# Mutational analysis of an antibody Fv against a carrier domain-containing protein

The target is a carrier domain-containing protein from Mycobacteriaceae.

Target sequence: MNPIVLKFVRRRVPDAEVADFDKAIWDLDLDSLDIAEMVEVLEQEFSVNADLEKVDDCTSPAQIKDYFRALIGTE

Starting Fv, with VH and VL each numbered sequentially: VH: EVQLVESGGGLIQPGGSLRLSCAASGFTFRLYDMSWVRQAPGKGLEWVSVIDDLGNIGYADSVKGRFTISRDNSKNTLYLQMSSLRAEDTAVYYCARDLLNYIQYWGQGTMVTVSS VL: DIQMTQSPFTLSASVGDRVTITCRASQSISNNLNWYQQKPGKAPKLLIYAASILQSGVPSRFSGSESGTDFTLTISSLQPEDFATYYCQQSYSLPWTFGQGTKVEIK

All structures and binding effects described here are computed predictions rather than measurements.

## Charged and nonpolar contacts of the VH loops

The first variant combines VH R30Y and D53Y, and its predicted effect on binding is strongly unfavorable. In the starting design, VH Arg30 in CDR-H1 forms salt bridges with target Glu37 and Glu40, and VH Asp53 in CDR-H2 pairs with target Lys7 and Arg11. VH Tyr30 only grazes Glu37, while VH Tyr53 lies against Lys7 and Arg11 without balancing their charge. Lost charge pairing is the likely cause, though its cost cannot be divided between the sites. The starting design remains the baseline.

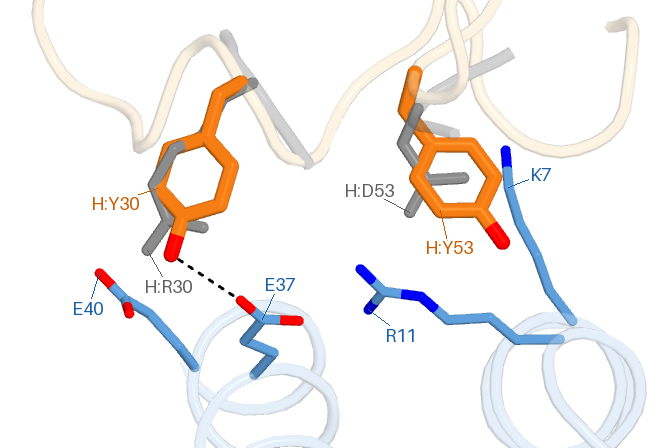
VH D53Y and R30Y, with old side chains in gray, new ones in orange, and target Lys7, Arg11, Glu37 and Glu40 in blue. Only one of the repeated predictions is pictured each time, with dashes for its possible hydrogen bonds; the text follows the consensus of the predictions, so the two can differ.

With VH D53A and L99W, predicted affinity worsens sharply. Alanine cannot supply the salt bridges of VH Asp53, and tryptophan adds bulk in CDR-H3, where VH Leu99 rests against target Ile4 and Lys7. Either could be responsible, since the variant yields no reliable pose to inspect. Neither is kept.

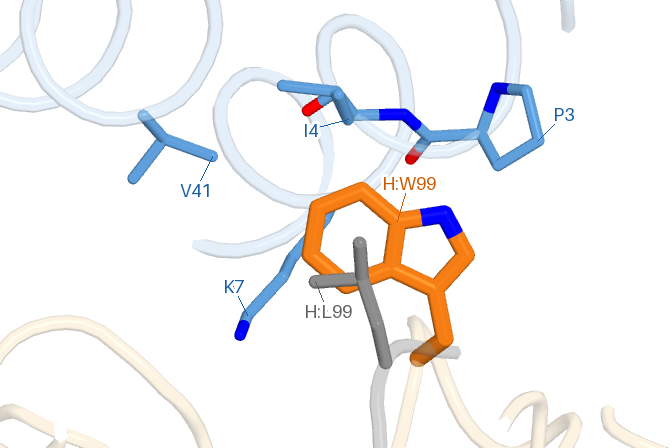
VH L99W with target Pro3, Ile4, Lys7 and Val41.

## CDR-H1 and its neighboring loops

Under VH T28S, modelled affinity holds about steady. VH Thr28 hydrogen-bonds to target Glu40 and Gln44, and its backbone also bonds to Gln44. Serine preserves these bonds and gives up only the packing against Glu40, which suggests that the hydroxyl matters more than the methyl group. The baseline keeps threonine.

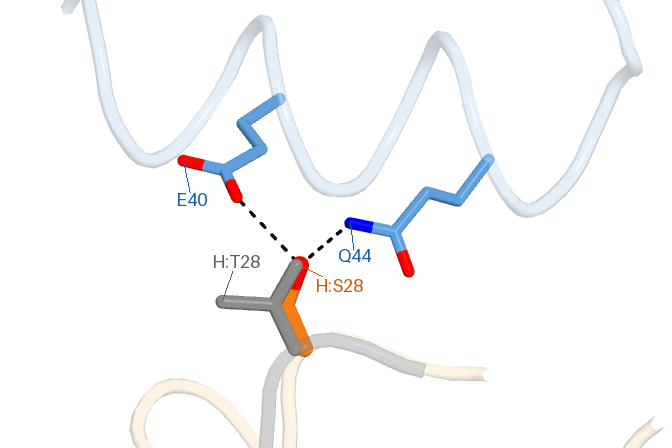
VH T28S with target Glu40 and Gln44.

Swapping in VH L31V and D98L is expected to leave a much weaker binder. VH Leu31 lies against target Glu37, Glu40 and Val41, whereas VH Asp98 in CDR-H3 has no persistent target contact. The variant cannot be placed on the target with confidence. Valine may be too short to maintain the packing, or the aspartate may help shape its loop. Both mutations are discarded.

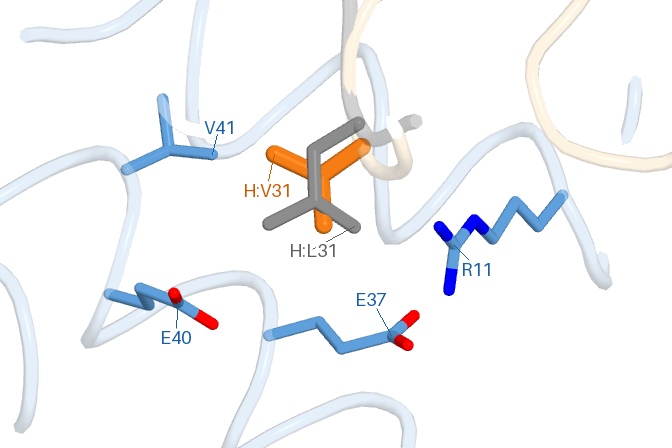
VH L31V with target Arg11, Glu37, Glu40 and Val41.

VH L31W is informative because it alone greatly impairs predicted binding. No dependable complex emerges, so its new contacts are unknown. A plausible reading is that the large, rigid indole cannot fit where leucine meets the helical surface at target Glu37, Glu40 and Val41. Leucine stays.

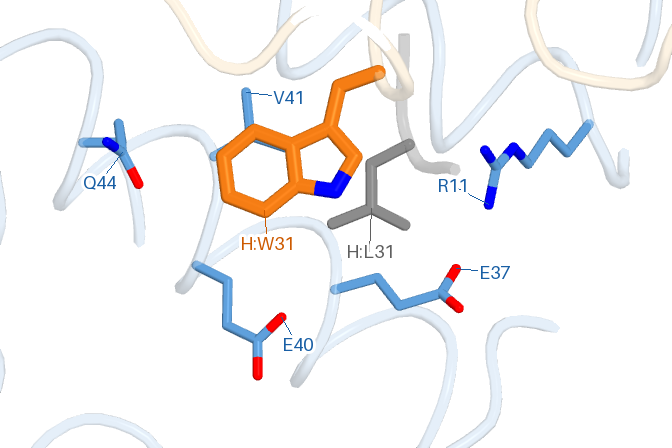
VH L31W with target Arg11, Glu37, Glu40, Val41 and Gln44.

For VH D53S with L99R, the computed effect on binding is highly unfavorable. Serine removes the negative charge facing target Lys7 and Arg11, and arginine puts a positive charge where leucine touches target Ile4 and Lys7. Both changes seem poorly matched to this basic patch, but the bound arrangement is too uncertain to confirm that. The baseline is unchanged.

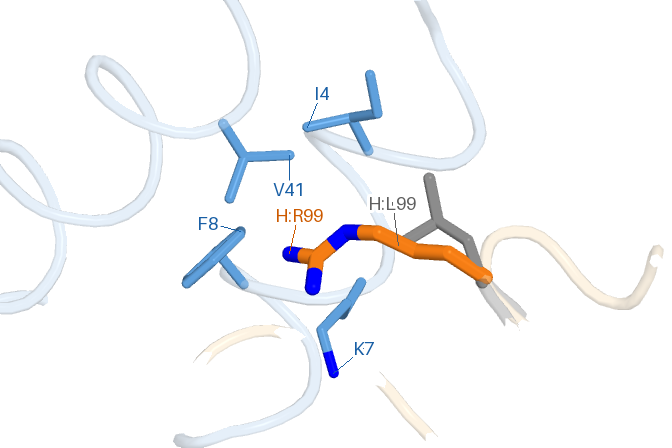
VH L99R, with the variant laid onto the baseline pose, beside target Ile4, Lys7, Phe8 and Val41.

With VH F27Y, predicted affinity is essentially maintained. Phenylalanine and tyrosine alike only brush target Gln44 from this CDR-H1 position, so the added hydroxyl appears to find no useful partner. The mutation is not adopted.

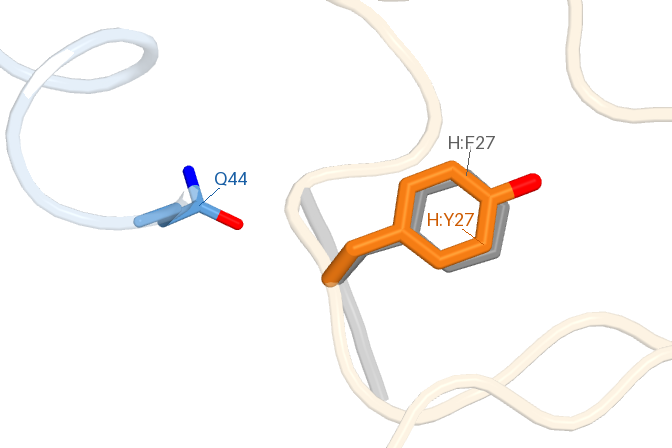
VH F27Y with target Gln44.

## The VL loops and the VH contact surface

Under VL S91G, predicted affinity goes up. Neither serine nor glycine at this CDR-L3 position makes lasting contact with the target. Elsewhere, the backbone of VH Leu31 gains a hydrogen bond to target Lys7, and VH Leu99 loses its packing against that lysine. The small, flexible glycine may let nearby loops settle differently, although the contacts do not establish a mechanism. This variant becomes the baseline.

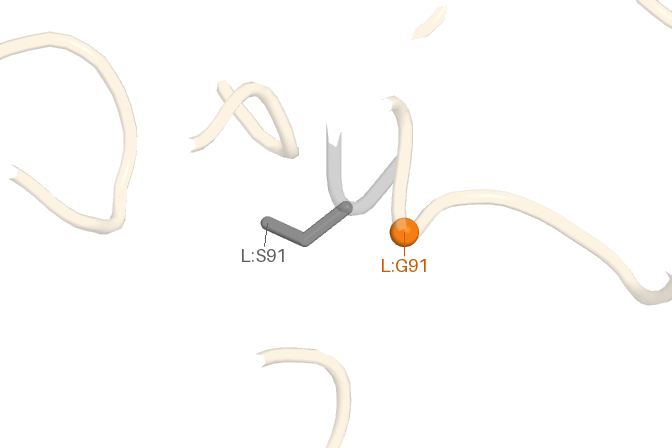
VL S91G, with no target residue close enough to be drawn.

Introducing VH L31D and Y102W gives a far weaker binder in the model. VH Asp31 loses the leucine's backbone bond to target Lys7 and its packing against Glu37, Glu40 and Val41, perhaps because the glutamates repel it. In CDR-H3, VH Tyr102 touches only target Pro3, whereas tryptophan also reaches Met1, Ile4, Glu45 and Phe46. These wider contacts belong to a different pose, so they are not simple additions to the old interface. The pair is dropped.

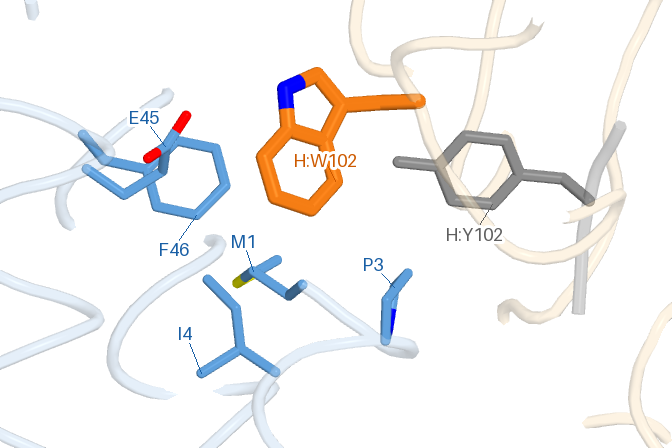
VH Y102W, with the old binder laid onto the new pose, beside target Met1, Pro3, Ile4, Glu45 and Phe46.

VL I53T merits a brief note, as it hardly moves predicted binding. This CDR-L2 position has no sustained target contact with either the nonpolar isoleucine or the smaller, polar threonine, consistent with a minor role in recognition. The baseline retains isoleucine.

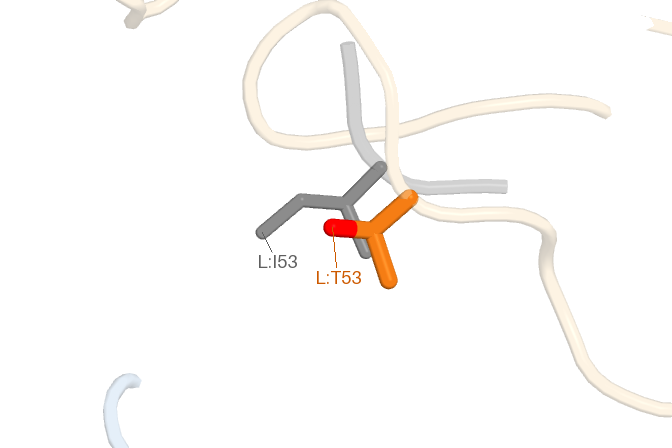
VL I53T, with no target residue near enough to show.

For VH T28L, the predicted effect on binding is unfavorable. Leucine rests against target Glu40 and Gln44 and keeps the backbone bond to Gln44, but it cannot make threonine's side-chain hydrogen bonds. VH Gly26 gains a backbone bond to Gln44, while VH Leu31 loses its bond to target Lys7 and its packing against Glu40. Together with the tolerated serine, this points to a preference for a small hydroxyl-bearing residue. Threonine is kept.

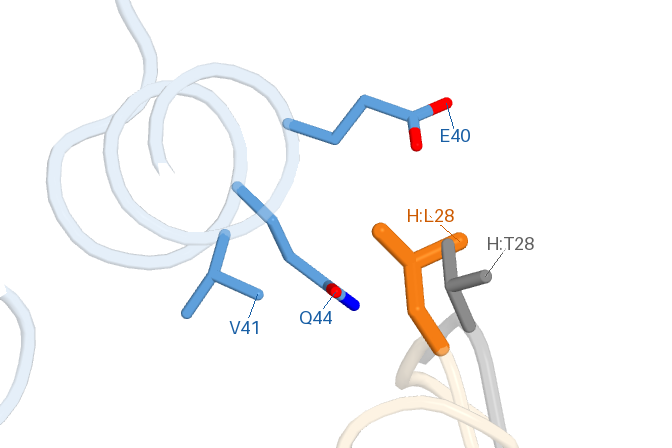
VH T28L with target Glu40, Val41 and Gln44.

## CDR-H3 and the surrounding loops

With VH N101D and VL N32Y, computed affinity improves. VL Asn32 in CDR-L1 has no stable target contact, but the longer tyrosine reaches target Arg10 and hydrogen-bonds to it. VH position 101 makes no regular contact as either asparagine or aspartate. The new bond is a plausible contributor, yet the added negative charge could also help indirectly, and the mutations are not tested apart. Both enter the baseline alongside VL S91G.

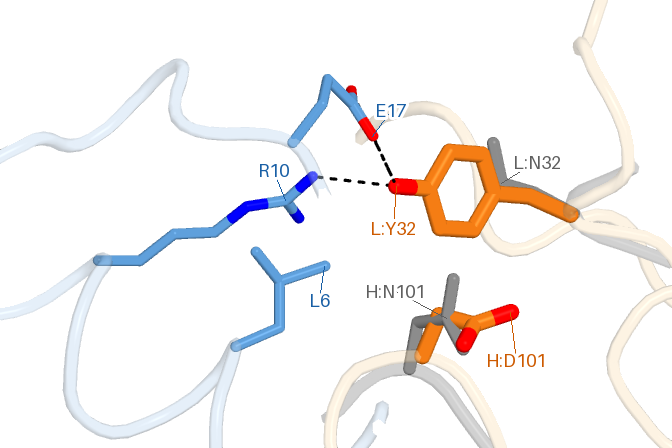
VL N32Y and VH N101D with target Leu6, Arg10 and Glu17.

Under VH D53G and L99A, expected affinity goes down steeply. In the current baseline, VH Asp53 pairs with target Lys7 and Arg11, and VH Leu99 sits against target Pro3 and Ile4. Shortening both side chains presumably sacrifices charge pairing and nonpolar contact, although no trustworthy pose is available to show it. Neither mutation is carried forward.

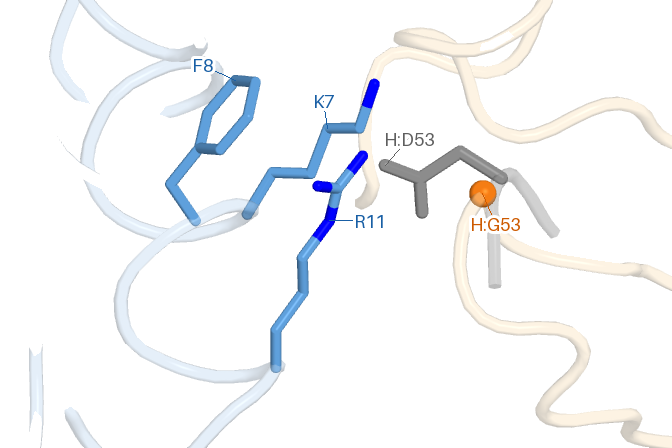
VH D53G with target Lys7, Phe8 and Arg11.

Substituting VH Y32F and L100M is predicted to leave a much weaker binder. VH Phe32 still touches target Val41 but lacks the hydroxyl that bonds to Glu45. VH Met100 keeps the leucine's contacts with target Leu6 and Lys7 and loses Pro3. In addition, VL Tyr32 loses its bond to target Arg10, and the framework residue VL Tyr49 no longer meets Pro3. These chemically conservative changes together appear to disturb the contacts of both chains, and they are not retained.

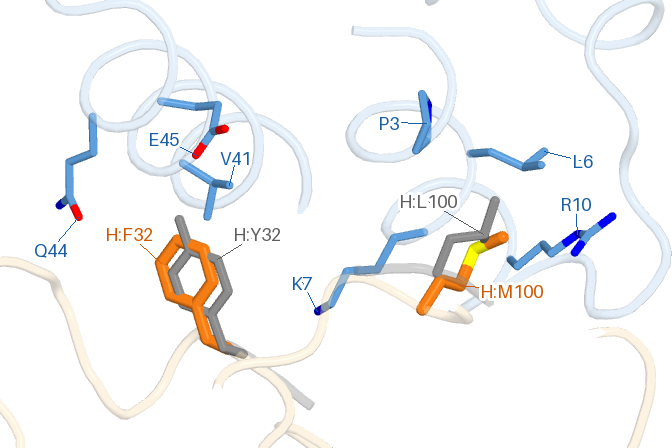
VH L100M and Y32F with target Pro3, Leu6, Lys7, Arg10, Val41, Gln44 and Glu45.

For VH D53G with Y102G, the modelled effect on binding is strongly unfavorable. VH Gly53 retains only a marginal contact with target Arg11 in place of the salt bridges, and VH Gly102 gives up the packing against target Pro3. CDR-H1 also loses the hydrogen bond from VH Thr28 to target Glu40 and backbone bonds to Gln44 and Lys7. New contacts, including VH Tyr32 with target Gln44 and VH Leu54 with target Arg12, apparently do not compensate. The baseline stands.

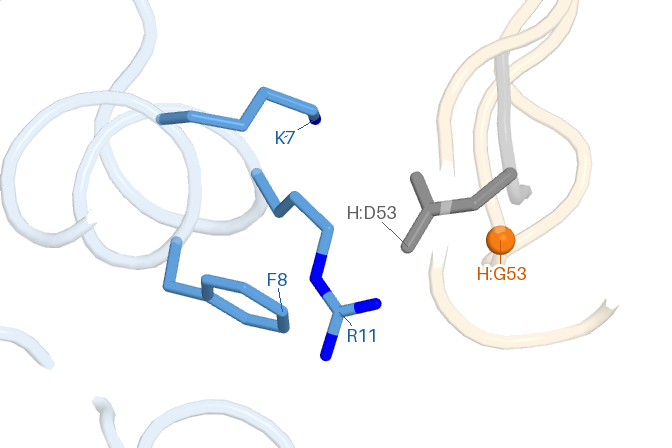
VH D53G beside target Lys7, Phe8 and Arg11.

The pairing of VH R97K and L99I deserves attention because it improves predicted binding. VH Lys97 preserves arginine's salt bridge to target Glu45. VH Ile99 touches target Pro3 but, unlike leucine, not Ile4. Meanwhile, VH Tyr32 gains a hydrogen bond to target Gln44 and packing against Glu45. Changing shape while conserving charge and hydrophobicity may let this tyrosine sit more closely, though neither mutation can be credited alone. Both are adopted.

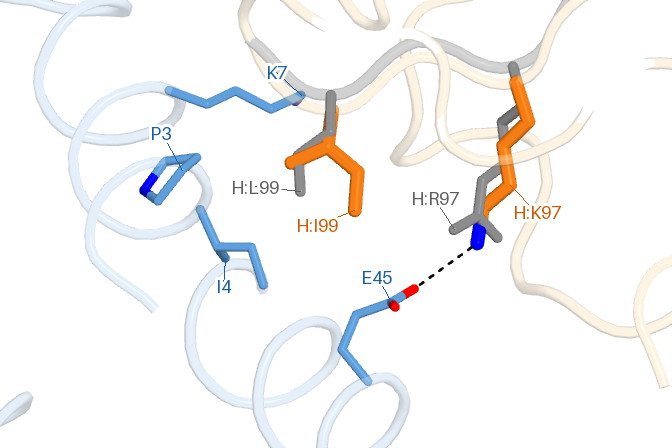
VH L99I and R97K with target Pro3, Ile4, Lys7 and Glu45.

## The complete interface

The best design overall carries VH R97K, L99I and N101D with VL N32Y and S91G. It is predicted to bind far better than the starting Fv, and its interface is modelled with confidence.

Final sequence: VH: EVQLVESGGGLIQPGGSLRLSCAASGFTFRLYDMSWVRQAPGKGLEWVSVIDDLGNIGYADSVKGRFTISRDNSKNTLYLQMSSLRAEDTAVYYCAKDILDYIQYWGQGTMVTVSS VL: DIQMTQSPFTLSASVGDRVTITCRASQSISNYLNWYQQKPGKAPKLLIYAASILQSGVPSRFSGSESGTDFTLTISSLQPEDFATYYCQQGYSLPWTFGQGTKVEIK

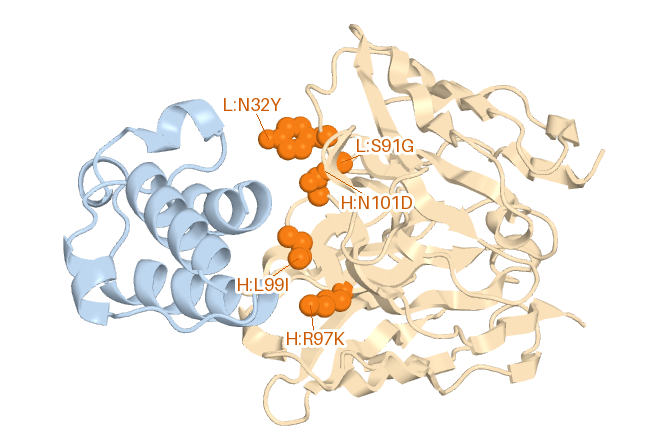
The final complex, with the target in pale blue, the binder in pale orange, and side chains that differ from the start as orange spheres.

The predictions favor a binder that matches the target's oppositely charged helical patches. On the acidic side, VH Arg30 pairs with target Glu37 and Glu40, and a basic residue at VH 97 pairs with Glu45. On the basic side, VH Asp33 meets target Lys7, and VH Asp53 meets Lys7 and Arg11. Hydrogen bonds reinforce these pairs: threonine or serine at VH 28 engages target Glu40 and Gln44, VH Tyr32 engages Gln44 and Glu45, and VH Gln104 engages Glu45. VL Tyr32 extends the interface to target Arg10 and Glu17.

For packing, the predictions favor medium-sized aliphatic residues, with VH Leu31 near target Val41, VH Ile99 at Pro3, and VH Leu100 across Pro3, Leu6 and Lys7. The rings of VH Tyr102 and VL Tyr49 also cover Pro3. Glycine is preferred to serine at VL 91, apparently for indirect reasons.

Single mutations argue against tryptophan at VH 31 and leucine at VH 28. Paired mutations, where the cause is less certain, argue against removing the charge at VH 30 or 53, shortening or adding an acid at VH 31, losing the hydroxyl at VH 32, replacing VH Leu100 or Tyr102, and placing a very large, very small or positively charged residue at VH 99.